Client: The target is the hydrogenase maturation factor HypA from Shewanella: MHEFSIVQALLDSCEQHARSVGATGISRVSIRIGALSGVEPALLATAFDTFKLDGRCANASLDMEIEPLRLDCNECGYQGEADGHRVLCPKCQSPFTRVIGGEDMLLLQLELTGTDRTEAY

The starting design is a 69-residue minibinder: QIRFFLLPDLPSLDASGRRDRGVVTYLFRPPNGPWVGNIVEYDRRESPRALLEAMRELRERARRYLAAQ

Co-folded model of the target and the binder:
Amino acid sequence: MHEFSIVQALLDSCEQHARSVGATGISRVSIRIGALSGVEPALLATAFDTFKLDGRCANASLDMEIEPLRLDCNECGYQGEADGHRVLCPKCQSPFTRVIGGEDMLLLQLELTGTDRTEAY
Amino acid sequence: QIRFFLLPDLPSLDASGRRDRGVVTYLFRPPNGPWVGNIVEYDRRESPRALLEAMRELRERARRYLAAQ
């Protein structure tokens, strides 16, 4: 249950953020899913909808964006998106590349409700 | 109003479990909108440079968000 563990980590992060600023609810959760993260968006969304109900995310929507694989080519110096999930340089076809993006899942943004706190640290 | 704050003990979503990741959050409220928190993870081993870069990214992200409203 790879997606189950990831959803629990996401919800825990959302809860801690909301608690830290005194918010009682979260209305929208925005994440970025790397193309090589191993996370299946549809399964993650299903798990999110199932497990959100016991917390501040109970009424939250989940917005997901895909981050494409990005490469740094050691042969020609290209830096940019790969062709799909191929780790070959799209400019010179070299296999000697370094992945510089698209491997992670990241929490980007929360929309918060029920906060009266106007001061942060 | 726009406010910065640091939440250094928040969990990272990095699946590798790297313990050297920090998290910084930028909290702001657009006119007639909800409070919004933008979140950036950074490499603590590269502090303070990485933290300052994360804060610049947060400010820029908030600026783009507000311009789009």
């Amino acid at each position: 249950m790879h997606e189950f563990s990831i959803v629990q980590a996401l919800l825990d992060s959302c809860e801690q953020h909301a608690r830290s600023v005194g918010a009682t609810g979260i209305s929208r959760v925005s994440i970025r899913i790397g193309a090589l993260s191993g996370v299946e968006p549809a399964l993650l969304a299903t798990a999110f909808d199932t497990f959100k109900l016991d917390g501040r995310c109970a009424n939250a929507s989940l917005d997901m964006e895909i981050e494409p694989l990005r490469l740094d080519c050691n042969e020609c110096g290209y830096q940019g998106e790969a062709d799909g999930h191929r780790v070959l340089c799209p400019k010179c076809q070299s296999p000697f590349t370094r992945v510089i993006g698209g491997e992670d899942m990241l929490l980007l943004q929360l929309e918060l409700t029920g906060t009266d706190r106007t001061e942060a640290y | 109003q726009i406010r910065f704050f640091l939440l250094p003990d928040l969990p990272s979503l990095d699946a590798s479990g790297r313990r050297d990741r920090g998290v910084v959050t930028y909290l702001f409220r657009p006119p007639n909108g909800p409070w919004v928190g933008n979140i950036v993870e950074y490499d603590r081993r590269e502090s303070p440079r990485a933290l300052l870069e994360a804060m610049r990214e947060l400010r820029e992200r908030a600026r783009r968000y507000l311009a789009a409203q």

How does it sit?

Consultant: Every structure and binding effect here is computed rather than measured. The binder's third strand pairs with target residues L108 to L112, through backbone hydrogen bonds from I39, G37 and nearby W35. Binder F5, L7, L10, P11, L13, T25 and L27 cover the target helix from A9 to V21. From the binder's helix, R61 and Y65 reach target L108 and Q109.

Client: Binder T25 hydrogen-bonds to target H17, G37 to L110 and N38 to Q109. Would T25Y+G37R+N38Y make the complex more or less stable?

Consultant: Far less stable, by prediction. No reliable pose emerges, so contacts cannot explain it, though three larger side chains may crowd the interface.

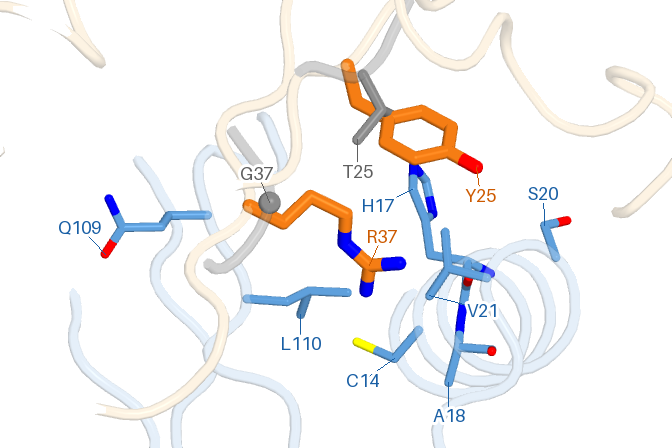
G37R and T25Y overlaid on the earlier pose near target H17 and L110, with old side chains gray, new ones orange and target residues blue. Here and below, any dashes link polar atoms that lie close in one sampled model; the discussion ignores those that don't recur across predictions.

Client: S16N+G37L+N38Q changes the same third-strand pair, plus loop residue S16, which has no lasting contact. Is this mutant worse at binding?

Consultant: No, it is predicted to be far better, and becomes the working design. L37 keeps the backbone bond and rests against target H17, while Q38 both bonds to and lies against target Q109. Leucine plausibly fills space that glycine leaves empty, although no substitution is isolated.

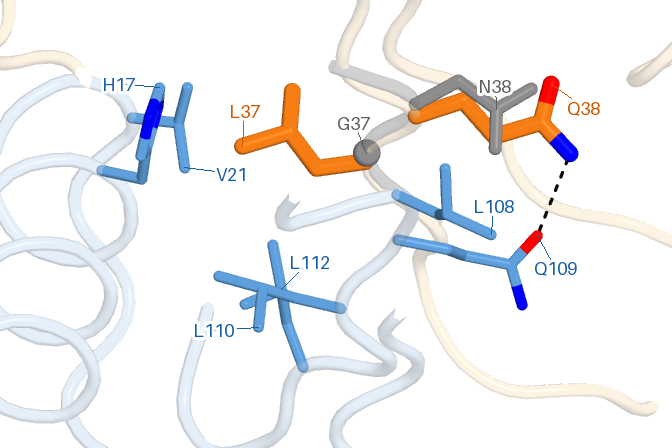
G37L and N38Q beside target H17, Q109 and L110.

Client: Binder L13 now lacks a steady partner, and V36 touches target Q109. Is the effect of L13P+V36T on affinity positive, negative or null?

Consultant: Null in the model, so neither is kept. Threonine is shaped like valine, probably why it preserves the Q109 contact. P13 stays unengaged.

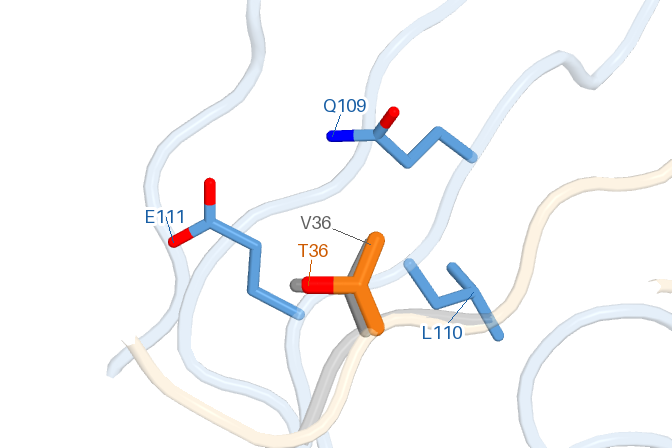
V36T beside target Q109, L110 and E111.

Client: Binder R3 grazes the target's tail, E119 to Y121, and T25 grazes H17. What does R3T+T25S do to stability?

Consultant: The modelled complex is about equally stable, and the working design stands. Neither new residue holds the target, suggesting those glancing contacts matter little.

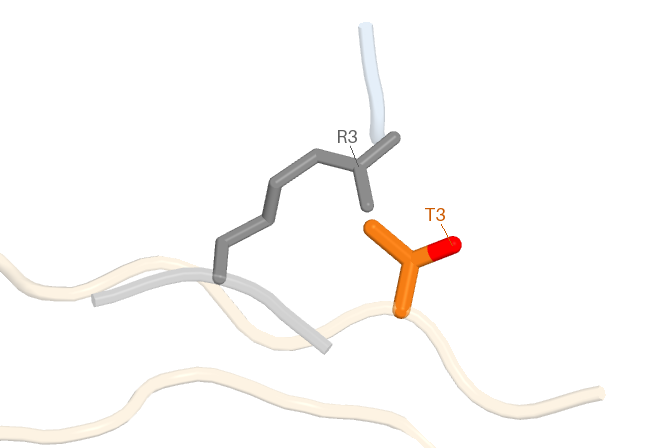
R3T, with the old binder overlaid on the new pose and no target residue close enough to draw.

Client: R3P+Q38I changes R3 again, along with the glutamine bonded to target Q109. Does binding suffer?

Consultant: No, the predictions are comparable, and nothing carries forward. P3 makes no lasting contact, while I38 still leans on Q109, so the side-chain hydrogen bond appears dispensable.

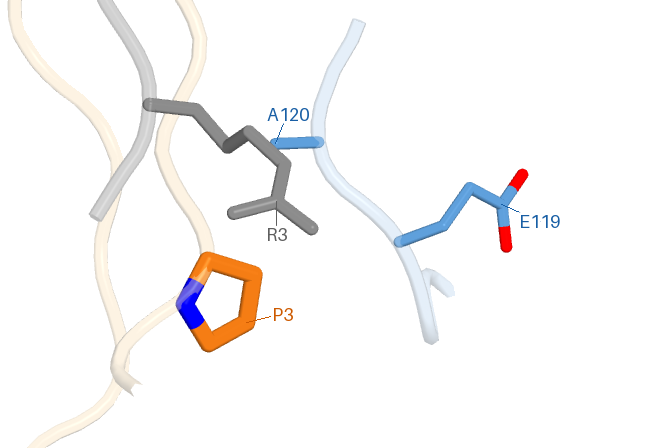
R3P near target E119 and A120, with the old binder overlaid on the new pose.

Client: In the binder's helix, E57 skims target R32, while Y65 touches Q109 and bonds to E111. What is the effect of R3L+E57W+Y65A?

Consultant: Strongly negative for predicted affinity. None of the replacements engages the target, the pose shifts, and binder R61 loses its bond to target L108. Since other R3 substitutions are tolerated, suspicion falls on removing the tyrosine or adding the tryptophan.

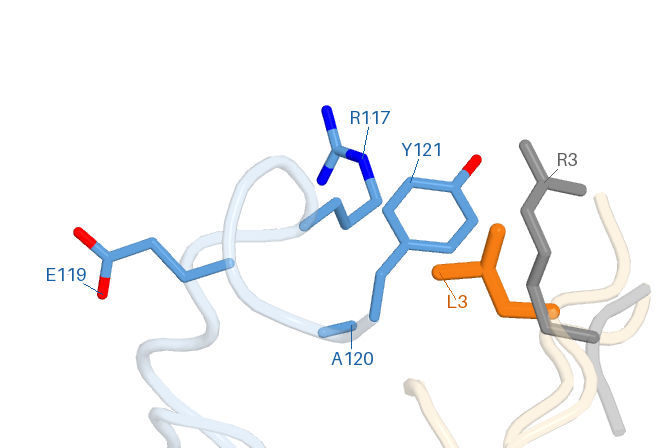
R3L near target R117, E119, A120 and Y121.

Client: Binder L27 meets target V21 and R117, P34 meets E111, and L13 remains free. Would L13N+L27S+P34M raise or lower stability?

Consultant: Lower it, according to the prediction. M34 finds target S27 and T113, but the binder's new serine and asparagine hold nothing. Losing leucine's nonpolar cover over V21 may be the cost.

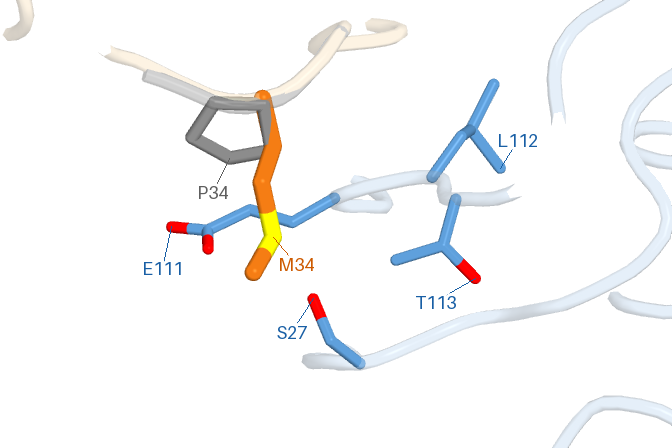
P34M among target S27, E111 and T113.

Client: Binder L7, on the first strand, currently has no firm contact, and T25 only brushes target H17. Is L7F+T25A worse at binding?

Consultant: No, it is computed to be better, and becomes the working design. F7 reaches target V21, plausibly because its ring extends farther, while A25 sits clear. The binder's loop also engages: N16 contacts target D104 and M105, and R18 forms a salt bridge with E103. Either substitution could contribute.

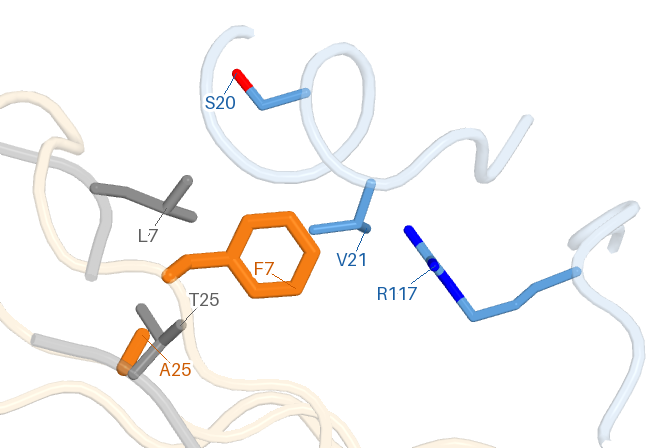
L7F and T25A near target S20, V21 and R117, with the old binder overlaid on the new pose.

Client: Binder F7 touches target V21, L37 nestles among H17, V21 and L110, and E41 skims L106. How does F7Y+L37H+E41R affect affinity?

Consultant: The expected effect is strongly negative. There is no dependable pose to interpret, but polar histidine may suit leucine's largely nonpolar niche poorly.

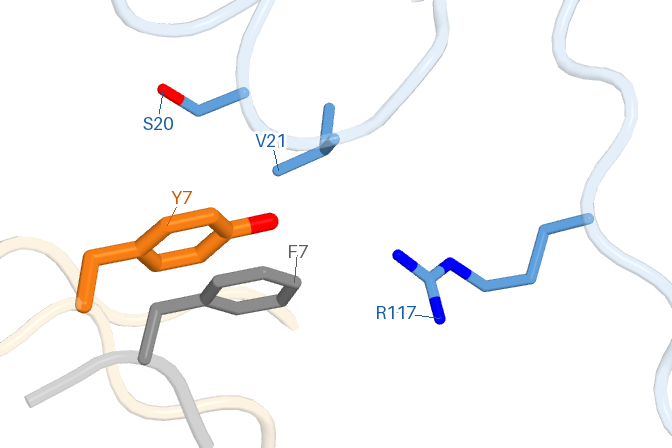
F7Y overlaid on the earlier pose near target S20, V21 and R117.

Client: Binder L10 lies against target H17, and R61 bonds to the L108 backbone despite sitting near positively charged R32. Is the complex more or less stable with L10Q+R61L?

Consultant: Far less stable in the model. Q10 still touches H17, but leucine's side chain cannot replace arginine's hydrogen bond, and the binder's N16 and R18 lose contacts. That bond may be worth more than relief from charge repulsion, though Q10 could share the blame.

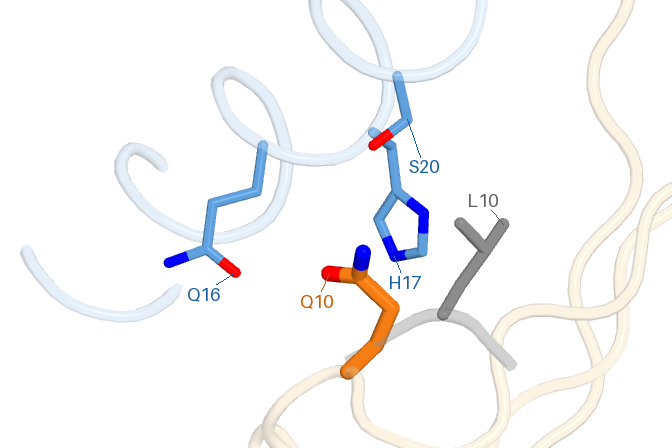
L10Q beside target Q16, H17 and S20.

Client: Binder L10 and I39 both touch target H17, I39 also meets L107, and E41 grazes L106. Does L10W+I39T+E41F weaken binding?

Consultant: Yes, predicted binding is far worse. W10 spreads along the target helix and F41 covers target L106 and L107, but T39 leaves H17, the pose shifts, and binder F7 loses V21. The added contacts apparently cannot make up for the disturbed fit.

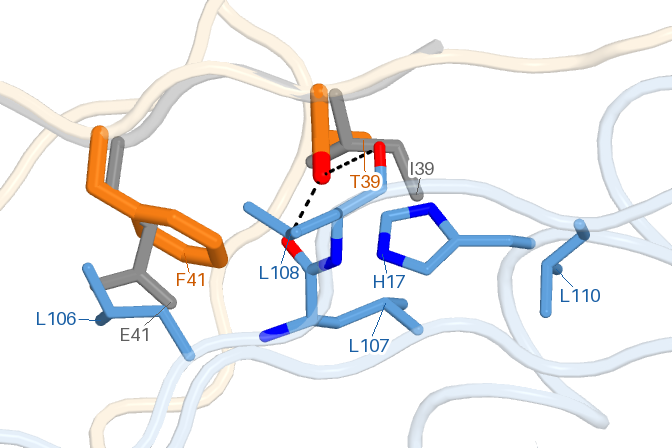
I39T and E41F near target H17, L106 and L107.

Client: Binder L13 now rests on target A9, M105 and L106, while R29 brushes E119 and E41 brushes L106. Is L13M+R29K+E41V positive, negative or null?

Consultant: Negative for computed affinity. V41 touches L106 and K29 is free, while M13 moves to target L10 and S13. Binder N16 and R18 lose contacts, suggesting that leucine helps position their loop.

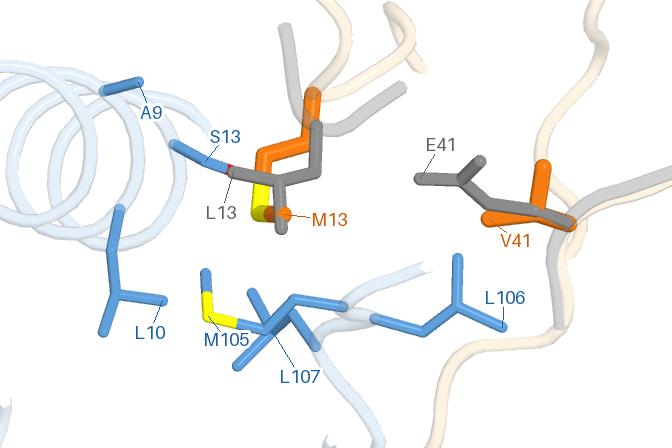
L13M and E41V near target L10, S13 and L106.

Client: L13E+P34Y replaces that same leucine and the proline against target E111. More stable or less?

Consultant: Predicted stability falls sharply. Y34 keeps E111 and adds target T113, but E13 only skims target Q16, and the loop's contacts again fall away. A charged glutamate is probably a poor match for leucine's nonpolar patch.

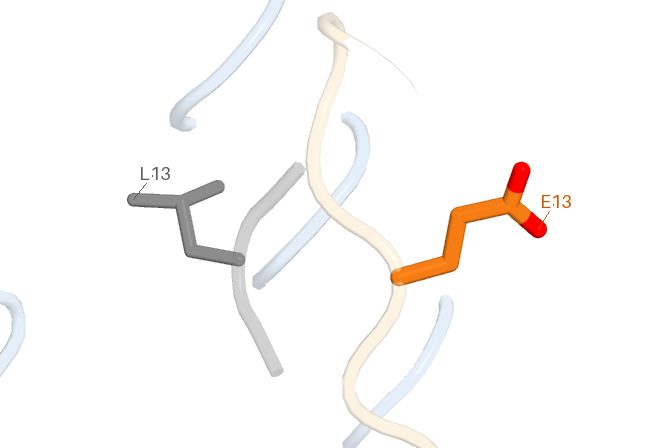
L13E, with the old binder overlaid on the new pose and no target residue near enough to show.

Client: Binder F5 grazes target R117, F7 touches V21, and A15 brushes M1, A9 and M105. Is F5P+F7Y+A15P a worse binder?

Consultant: Yes, far worse by prediction. Y7 retains V21, but neither proline holds the target, and binder N16 and R18 lose contacts. Proline restricts the backbone and lacks an amide hydrogen, so it may distort the first strand or the loop.

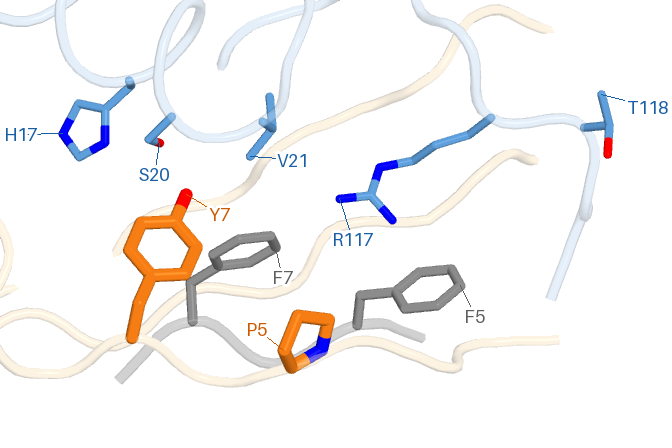
F7Y and F5P near target V21, R117 and T118.

Client: What is the effect of L13I+A15R+L37I? Binder L13 and A15 lie by target A9 and M105, and L37 touches H17, V21 and L110.

Consultant: Strongly negative for modelled affinity. I13 moves to target S13, and R15 has no steady partner. I37 keeps its backbone bond but trades H17 and V21 for target L112. Isoleucine branches closer to the backbone than leucine, so shape may matter as well as greasiness.

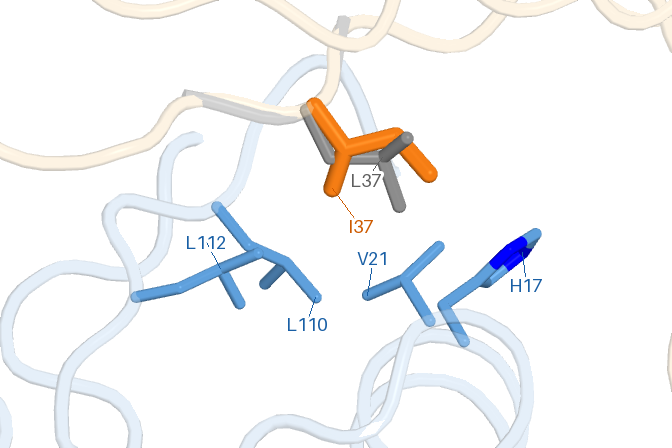
L37I among target H17, V21, L110 and L112.

Client: L10H+I39V changes two binder residues that lean on target H17. Would the complex gain or lose stability?

Consultant: It is expected to lose a great deal. H10 hydrogen-bonds to H17, while V39 keeps its strand pairing but no longer reaches that histidine. Threonine also loses this contact, so isoleucine's extra length may count.

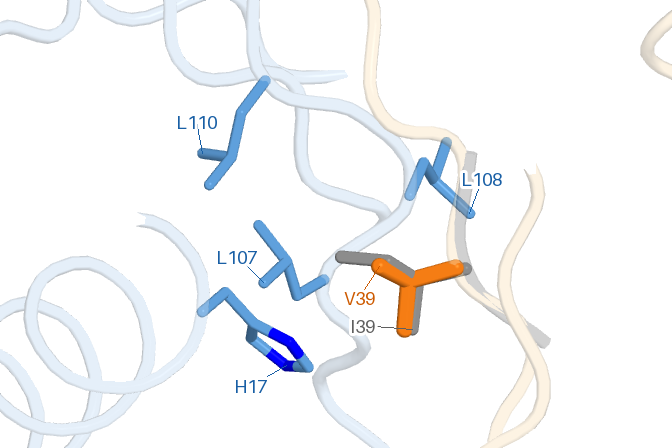
I39V near target H17, L107 and L108.

Client: Binder F5 skims target R117, and P34 rests on E111. Does F5K+P34L bind worse than the working design?

Consultant: Yes, far worse in the prediction. K5 reaches target Y121 and L34 moves to T113, while binder L10 and L13 lose contacts with the target helix. The local changes do not readily explain those distant losses.

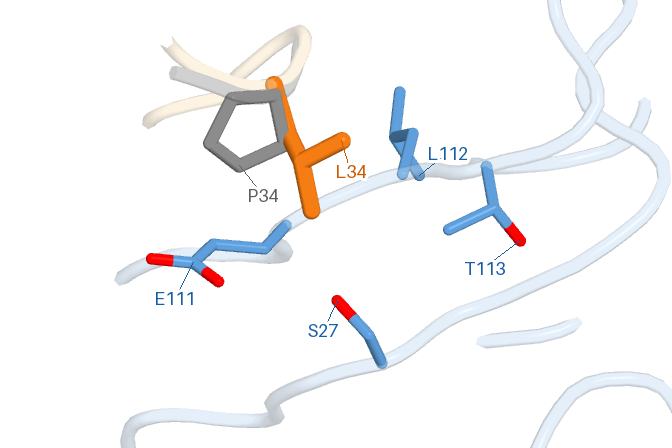
P34L beside target S27, E111 and T113.

Client: Binder R3 brushes the target's tail, L10 touches H17, and Y65 covers Q109. Which way does R3N+L10K+Y65D move affinity?

Consultant: The predicted effect is strongly negative. N3 grazes target Y121, K10 bonds to S20 instead of covering H17, D65 sits free, and the pose shifts. Putting charges at two packing positions is a likely cause.

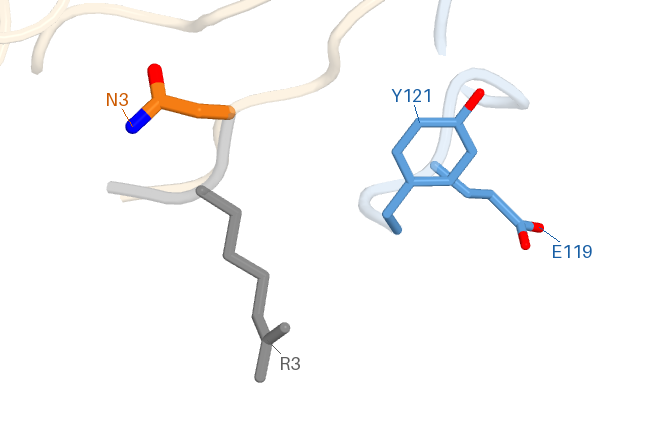
R3N near target E119 and Y121.

Client: Which design comes out best overall?

Consultant: The one carrying L7F+S16N+T25A+G37L+N38Q. It has a confidently modelled interface and is predicted to bind far better than the start: QIRFFLFPDLPSLDANGRRDRGVVAYLFRPPNGPWVLQIVEYDRRESPRALLEAMRELRERARRYLAAQ

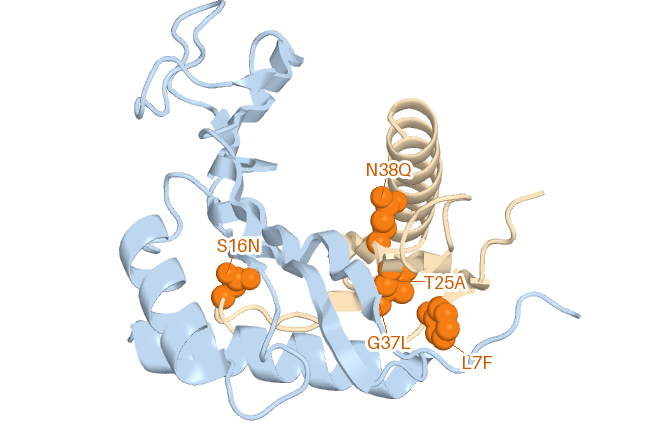
The whole final complex, with the target pale blue, the binder pale orange and side chains that differ from the start as orange spheres.

Client: So what does this target want from a binder?

Consultant: The predictions favor backbone pairing from binder W35, L37 and I39 to target L112, L110 and L108, with nonpolar side chains covering the adjacent helix. That means F7, L10, L37 and I39 around target H17 and V21, and L13 on target A9, M105 and L106. At the margins, they favor polar N16 and positive R18 by the target's acidic E103 and D104, R61 donating a hydrogen bond to L108, and aromatic Y65 over Q109.

Binder positions 3, 36 and 38 tolerate some change, and small residues suit position 25. Because the substitutions come in groups, individual warnings are inferences. Still, the predictions argue against polar or charged replacements for the packing leucines, shortening I39, removing R61 or Y65, and putting proline in the first strand. They favor preserving this fit over adding contacts that displace it.